# Minibinder design against a Micrococcales acetyltransferase

The target was an acetyltransferase of the isoleucine patch superfamily, from Micrococcales.

Target sequence, possibly a single domain: MELDDLLAALNAGETIPAGSSLHKAMHNASQAALRITGDLNSGYHDPAQVRELLSRLIGKPVDETVALFPPFSADFGRNITLEKRVFINSGCRFQDQGGISIGDGCLIGHNAVLATLNHDLAPGRS

Starting binder: QFFNYDDYYTQYKLYIEFDPKRKALIVVIQDPSGKLYEVLVKDGKVIKGSDEAREVYEKVMKN

Folding the sequences together gives this model.
Amino acid sequence: MELDDLLAALNAGETIPAGSSLHKAMHNASQAALRITGDLNSGYHDPAQVRELLSRLIGKPVDETVALFPPFSADFGRNITLEKRVFINSGCRFQDQGGISIGDGCLIGHNAVLATLNHDLAPGRS
Amino acid sequence: QFFNYDDYYTQYKLYIEFDPKRKALIVVIQDPSGKLYEVLVKDGKVIKGSDEAREVYEKVMKN
């Protein structure tokens, strides 16, 4: 039921069955992400405050060179990795269940939607 | 009572790096089988990549 077990399952590409403890953990993680992004997206936060909220969202340190302009949403949050000198412009939405890693010096423009968990009616189609 | 998933989800891993020589993003997407798809993106547009890689990119990067 722990987040670590969920991350291992997601990163291994395993199915998360309905009614399972992993599905419950995923729901709980999504709800936690909503609380954090709700705070991030309300009122004004200075750059250091934005990085603190982002660090809570992704569950790991955020380098002091990282910047993000709210609003921002993440469906899960805990499978996002940000390196140094990353900038995420306003309006971005990350569906990060499958994993999102953003390397040094990347600038992510306005309104980018990164969807690592995609609905596919016919698995294996490309 | 349990409910079944009626939908299928494909889980991708997404790696984004900056290429300073081209001033562009290298976007690498890995599917569940481990296959890698690579595109080069500049100003929000794919400027290099196979047709297959572009298709996967459009599923993942809905911008």

All structures and binding outcomes here were computed, and none was measured in an experiment.

## 1. Threonine 10 to glutamate, asparagine 63 to aspartate

Changing the binder's threonine 10 to glutamate and asparagine 63 to aspartate was predicted to be very harmful. Thr10, in the first strand, had hydrogen-bonded to target Asp120. Glu10 kept the backbone bond to target Asn118 but put a negative charge beside that aspartate, so repulsion was a likely cause. The terminal replacement, which lost only a faint contact with target Ala112, may also have contributed.

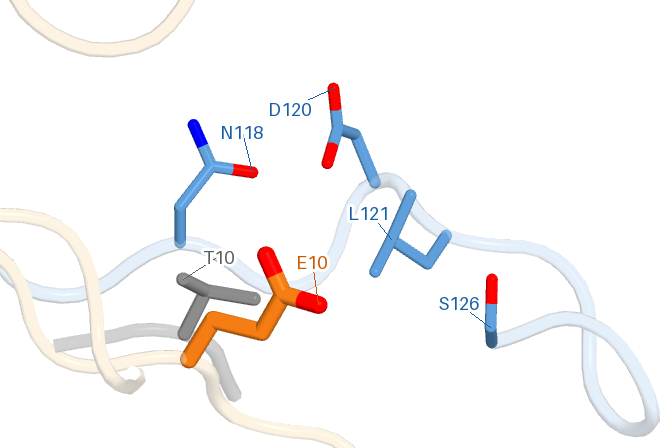
Threonine 10 to glutamate near target Asn118 and Asp120, with the old side chain gray, the new one orange and target residues blue. Only one of the repeated predictions is pictured each time, with dashes for its possible hydrogen bonds; some don't hold up in repeat predictions, and the text doesn't count them.

## 2. Glutamine 11 to histidine, lysine 13 to tyrosine

With glutamine 11 changed to histidine and lysine 13 to tyrosine, the mutant was far inferior by the score. In the parent, Gln11 lay against target Leu10, Gly13 and Leu117 and hydrogen-bonded to the backbone of Glu14, while Lys13 bonded to the backbone of target Asn11. The mutant could not be placed reliably on the target. Rigid rings may have been poor substitutes for these flexible polar chains.

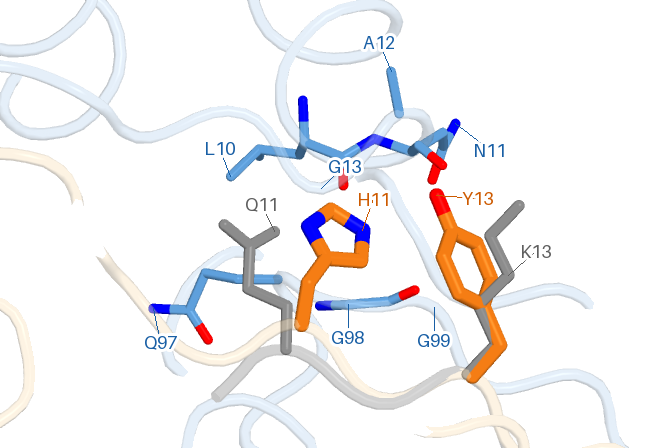
Glutamine 11 to histidine and lysine 13 to tyrosine, overlaid on the parent's pose near target Leu10, Asn11 and Gly13.

## 3. Glutamate 17 to methionine

Replacing glutamate 17 with methionine was predicted to be harmful. This first-strand residue had only grazed target Gly103, Asp104 and Cys106, and methionine grazed Cys106 alone. The hydrophobic chain found no real packing, though such faint contacts did not explain the decline.

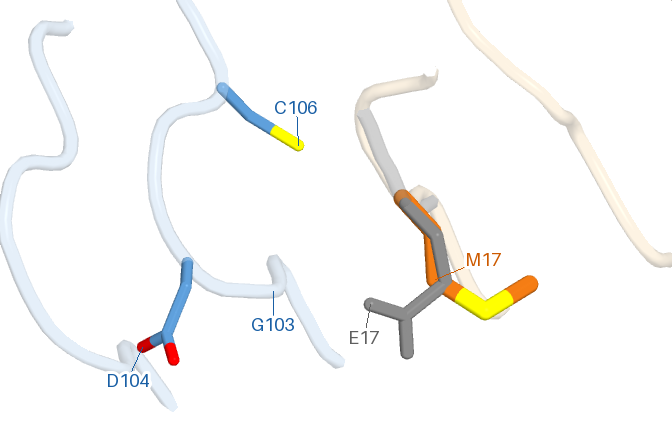
Glutamate 17 to methionine beside target Gly103, Asp104 and Cys106.

## 4. Tyrosine 12 to tryptophan

Tyrosine 12 to tryptophan left the score about level. Trp12 kept the strand's backbone bond and packing with target Thr116 but lost contact with Asn118, while binder Tyr8 picked up target Ala122. The larger ring seemed to fit without adding anything, and the parent was retained.

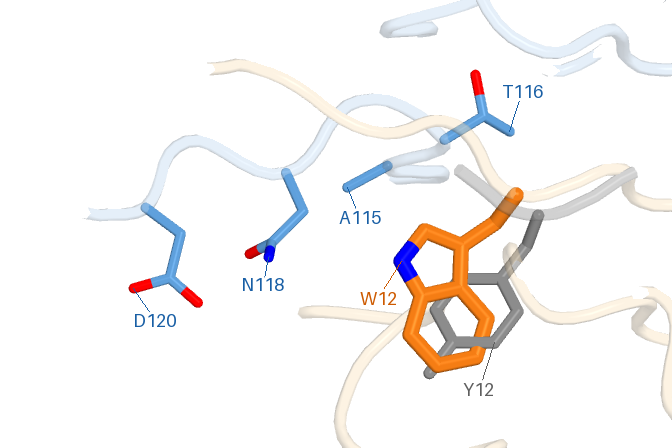
Tyrosine 12 to tryptophan near target Thr116 and Asn118.

## 5. Lysine 13 to isoleucine

The single replacement of lysine 13 with isoleucine was predicted to be severely harmful. No dependable pose emerged. Isoleucine's side chain cannot donate the hydrogen bond that lysine made to the backbone of target Asn11, and this parent may have relied on that bond.

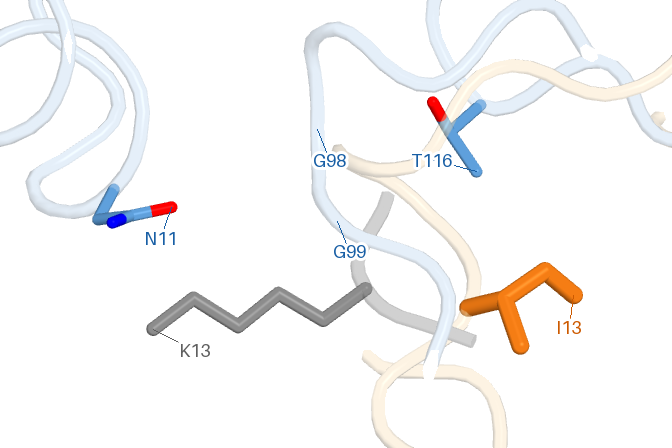
Lysine 13 to isoleucine, overlaid on the parent's pose near target Asn11, Gly98 and Gly99.

## 6. Glutamine 11 to arginine, tyrosine 15 to threonine

Glutamine 11 to arginine, together with tyrosine 15 to threonine, gave a mutant superior by the score, and it became the parent. Arg11 preserved the packing on target Leu10, Gly13 and Leu117 and the bond to the Glu14 backbone, and added a bond to the Gly13 backbone. Arginine suits such a site because its long stem can pack while its tip donates hydrogen bonds to carbonyls.

Thr15 made less contact with target Ser101 than tyrosine had, and binder Ile16 lost target Ile108. The extra bond was a plausible source of the gain, but neither replacement was tested alone.

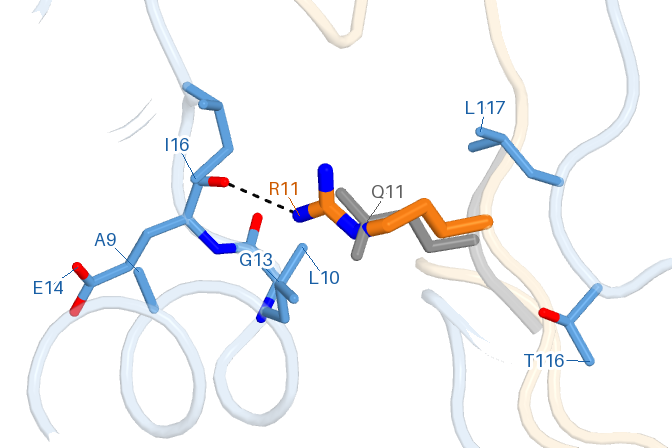
Glutamine 11 to arginine among target Leu10, Gly13, Glu14 and Leu117.

## 7. Tyrosine 9 to methionine, lysine 13 to alanine

The mutant carrying tyrosine 9 to methionine and lysine 13 to alanine was far inferior by the score. Its position on the target was uncertain. Tyr9, in the first strand, had covered target Leu117, Asn118 and His119, whereas Lys13 now only brushed target Gly98 and Gly99. Losing the broad aromatic face may have mattered, although the two effects could not be separated.

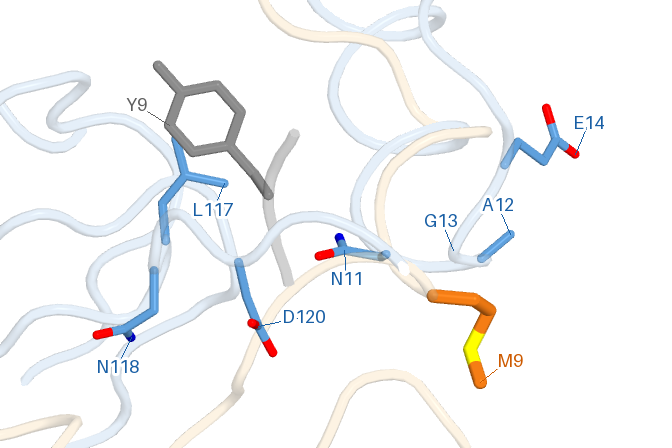
Tyrosine 9 to methionine, overlaid on the parent's pose near target Leu117 and Asn118.

## 8. Tyrosine 12 to glutamate, threonine 15 to asparagine

Changing tyrosine 12 to glutamate and threonine 15 to asparagine was predicted to do great harm. Glu12 kept the backbone bond to target Thr116 and hydrogen-bonded to Asn118, but the ring's packing on both was gone. Asn15 was as marginal at target Ser101 as threonine had been. Binder Lys13 gained target Gly99, while binder Tyr5 lost target Met26 and Leu117. The new hydrogen bond apparently could not make up for the lost packing.

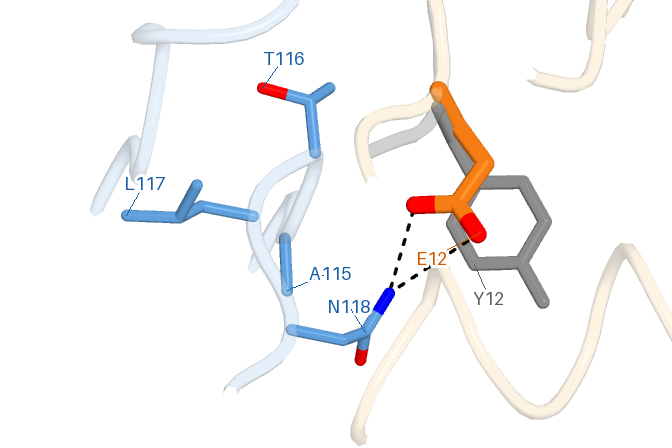
Tyrosine 12 to glutamate beside target Thr116 and Asn118.

## 9. Tyrosine 5 to methionine, phenylalanine 18 to tryptophan

Tyrosine 5 to methionine with phenylalanine 18 to tryptophan was predicted to be harmless, but brought no advance and was not kept. Tyr5, in the N-terminal loop, had made a backbone bond to target Ile16 and packed on Ile16, His23, Met26 and Leu117; methionine retained only Met26. Trp18 kept target Gly105 but lost Cys106, and binder Arg11 traded target Gly13 for Gln97. The contacts did not explain why these losses cost so little.

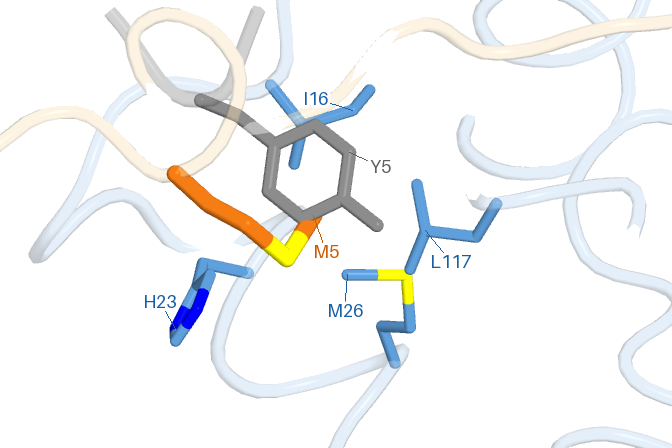
Tyrosine 5 to methionine near target Ile16, His23, Met26 and Leu117.

## 10. Tyrosine 8 to glycine, leucine 25 to glutamine

Replacing tyrosine 8 with glycine and leucine 25 with glutamine was predicted to be helpful, and both were carried forward. In the loop before the first strand, Tyr8 had made a backbone bond to target Asp120; the backbone of Gly8 bonded to His119 instead. In the second strand, Gln25 kept leucine's packing on target Cys106 and added a hydrogen bond to the Leu107 backbone. Binder Arg11 gained target Gln97 and lost its bond to Gly13.

Glycine may have eased the loop's fit, and glutamine's amide could satisfy a backbone group as leucine could not. Either might have accounted for the gain.

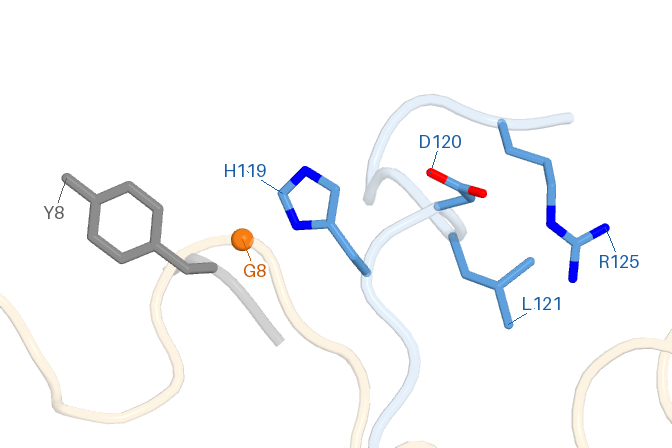
Tyrosine 8 to glycine near target His119 and Asp120.

## 11. Lysine 13 to isoleucine, phenylalanine 18 to tyrosine

Lysine 13 to isoleucine, this time with phenylalanine 18 to tyrosine, was inferior by the score. Ile13 skimmed target Gly98 and Gly99 as lysine had, while Tyr18 kept target Gly105 and lost Cys106. Unlike in mutant 5, a pose survived, perhaps because this parent no longer relied on a bond to target Asn11. Tryptophan 18 had also lost Cys106 without an overall penalty, so that loss was an incomplete explanation.

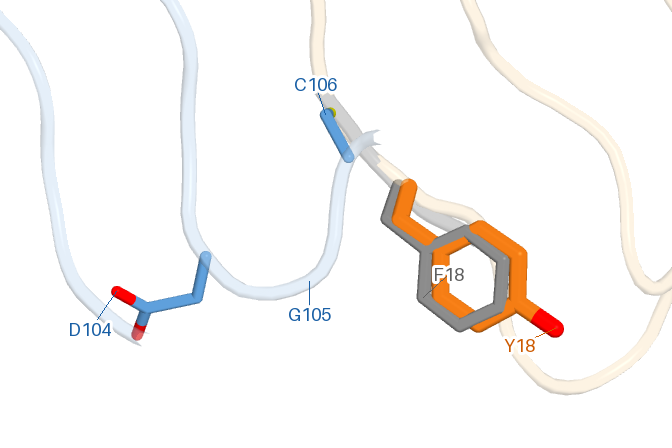
Phenylalanine 18 to tyrosine beside target Gly105 and Cys106.

## 12. Lysine 13 to methionine, leucine 14 to tyrosine

Together, lysine 13 to methionine and leucine 14 to tyrosine were predicted to be highly harmful. The complex had no trustworthy pose. Leu14 had made backbone bonds to target Gly99 and Ser101 while packing on Ile100 and Leu114. Tyrosine may have been too bulky for that hydrophobic spot, but the loss of binder Lys13 was also a suspect, despite its light contacts.

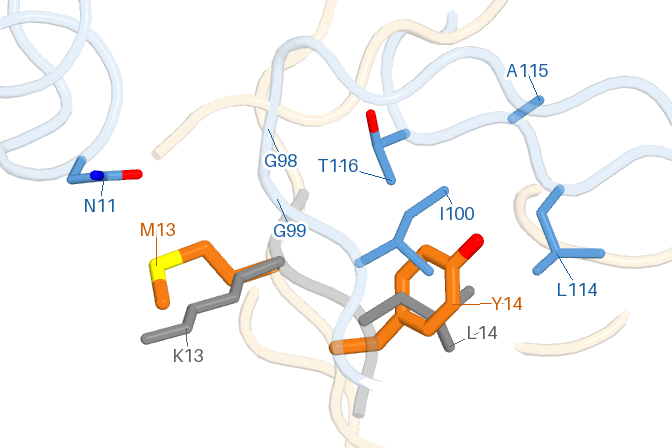
Leucine 14 to tyrosine and lysine 13 to methionine, overlaid on the parent's pose near target Gly99, Ile100 and Leu114.

## 13. Tyrosine 12 to histidine

On its own, tyrosine 12 to histidine was inferior by the score. His12 preserved the backbone bond to target Thr116 and the packing on Asn118, although binder Phe18 lost target Cys106. The local contacts gave no clear reason. Taken with the tryptophan and glutamate mutants, the result suggested a preference for a large aromatic ring over smaller, more polar groups.

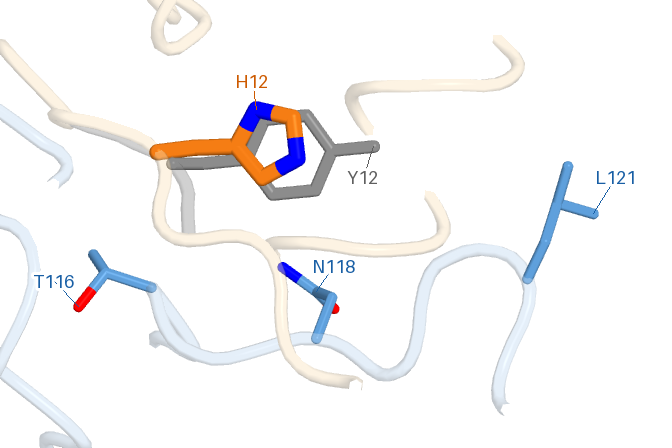
Tyrosine 12 to histidine near target Thr116, Asn118 and Leu121.

## 14. Methionine 61 to valine

Methionine 61 to valine proved superior by the score, making this mutant the new parent. Both residues packed on target Leu114, so no new contact explained the gain. Position 61 sat between binder Val60 and Lys62, which made backbone bonds to target Ala115 and Val113. Valine favors an extended backbone and may have steadied this short pairing.

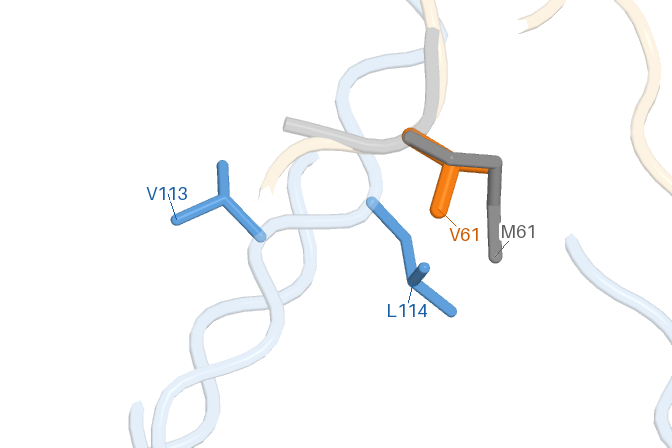
Methionine 61 to valine beside target Val113 and Leu114.

## 15. Arginine 11 to glycine

Cutting arginine 11 to glycine was predicted to be harmful. It removed the packing on target Leu10, Gln97, Gly98 and Leu117 and the bond to the Glu14 backbone, leaving only glancing contacts. The binder shifted, and its Tyr5 lost target Ile16, His23 and Met26. Binder Tyr9, Thr10 and Tyr12 found new contacts with target Ile16, Thr15 and Thr116, respectively, but these did not compensate. The arginine thus appeared to help hold the pose.

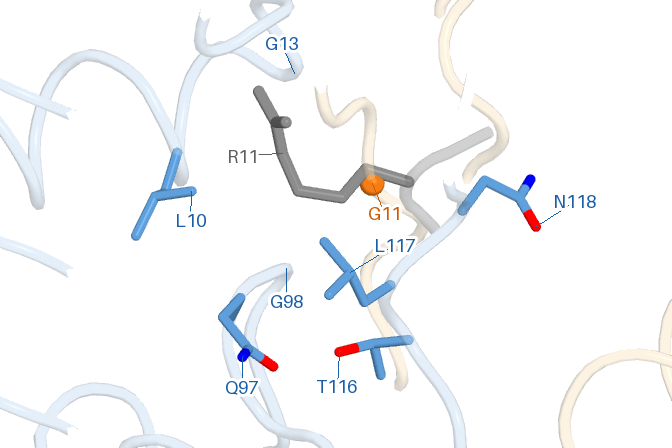
Arginine 11 to glycine near target Leu10, Gln97, Gly98 and Leu117.

## 16. Asparagine 4 to arginine, lysine 13 to proline

With asparagine 4 changed to arginine and lysine 13 to proline, the mutant was inferior by the score. Asn4, in the N-terminal loop, had scarcely reached target Ala18, whereas Arg4 packed on target His23 and Met26. Pro13 remained lightly against target Gly98 and Gly99. Binder Tyr5, Arg11 and Leu14 lost target His23, Leu117 and Ile100, respectively, although Tyr12 gained target Leu121 and Leu14 gained target Thr116. Proline may have distorted the strand, or Arg4 may have crowded its neighbor.

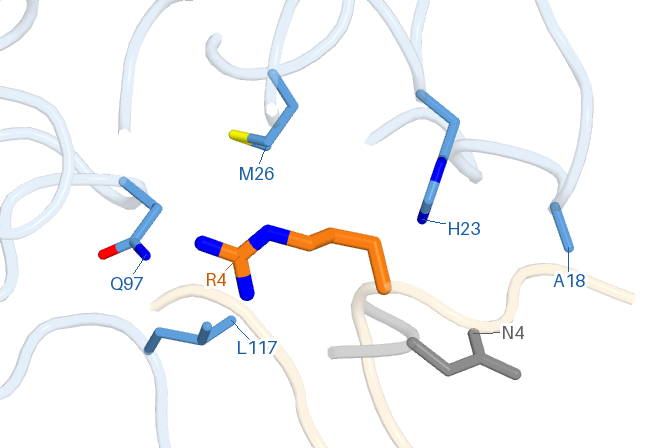
Asparagine 4 to arginine near target Ala18, His23 and Met26.

## 17. Aspartate 6 to leucine

Aspartate 6 to leucine was predicted to be harmless, with no real benefit, so the parent stayed. Asp6 had hardly met target Thr15 and Ile16. Leucine packed on target Ile16 and Leu117, and binder Arg11 regained target Gly13. The hydrophobic match looked reasonable, yet extra packing from this loop did not register in the outcome.

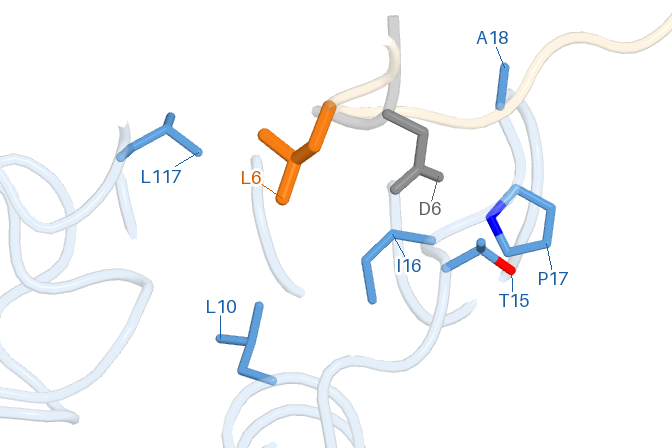
Aspartate 6 to leucine near target Thr15, Ile16 and Leu117.

## 18. Phenylalanine 2 to isoleucine, aspartate 7 to glutamate

Phenylalanine 2 to isoleucine plus aspartate 7 to glutamate made little difference to the score and was not adopted. Neither loop position had a lasting target contact before or after, which probably explained the tolerance. Binder Tyr5 lost target His23 at no apparent cost.

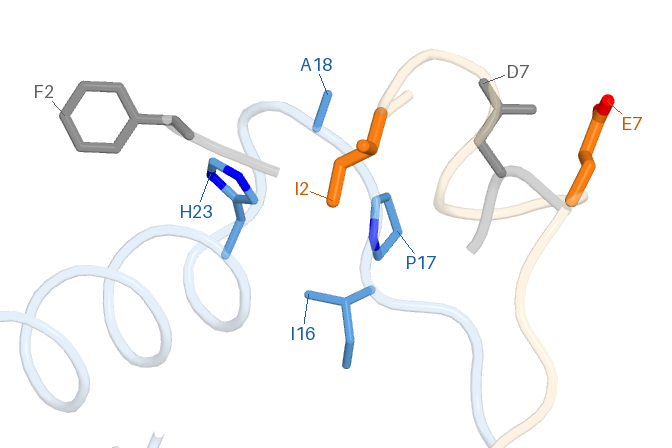
Phenylalanine 2 to isoleucine and aspartate 7 to glutamate, with the parent overlaid on the new pose near target Ile16, Ala18 and His23.

## Final design

Mutant 14 was the best overall, far superior to the start by the score and with a confidently predicted interface. It carried tyrosine 8 to glycine, glutamine 11 to arginine, tyrosine 15 to threonine, leucine 25 to glutamine and methionine 61 to valine.

Final sequence: QFFNYDDGYTRYKLTIEFDPKRKAQIVVIQDPSGKLYEVLVKDGKVIKGSDEAREVYEKVVKN

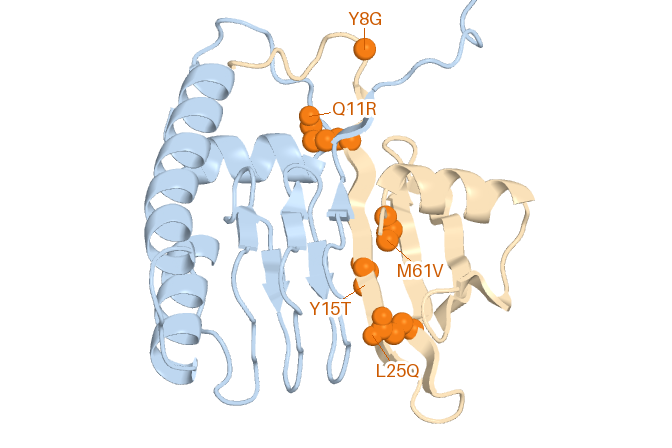
The whole final complex, with the target pale blue, the binder pale orange and side chains that differ from the start as orange spheres.

## What the target wanted

The predictions favored a binder that paired its backbone with the target's. Binder Gly8, Thr10 and Tyr12 bonded to target Asp120, Asn118 and Thr116; binder Leu14 and Ile16 to target Gly99, Ser101 and Gly103; and binder positions 60 and 62 to target Ala115 and Val113.

Among binder side chains, they favored a long hydrogen-bond donor at 11, a large aromatic at 12 and a compact hydrophobic residue at 61. The best design also kept an aromatic at 9 over target Leu117 to His119, leucine at 14 against target Ile100 and Leu114, and phenylalanine at 18 beside target Cys106. These, like Gly8, Thr15 and Gln25, were only tested in pairs. Lysine looked safest at 13, since every mutant lacking it was inferior by the score.

The predictions argued against stripping the side chain from 11, against smaller polar residues at 12 and against methionine at 17. Less certainly, they disfavored an acid at 10 beside target Asp120 and extra bulk at 14. Added packing from the N-terminal loop brought no predicted gain.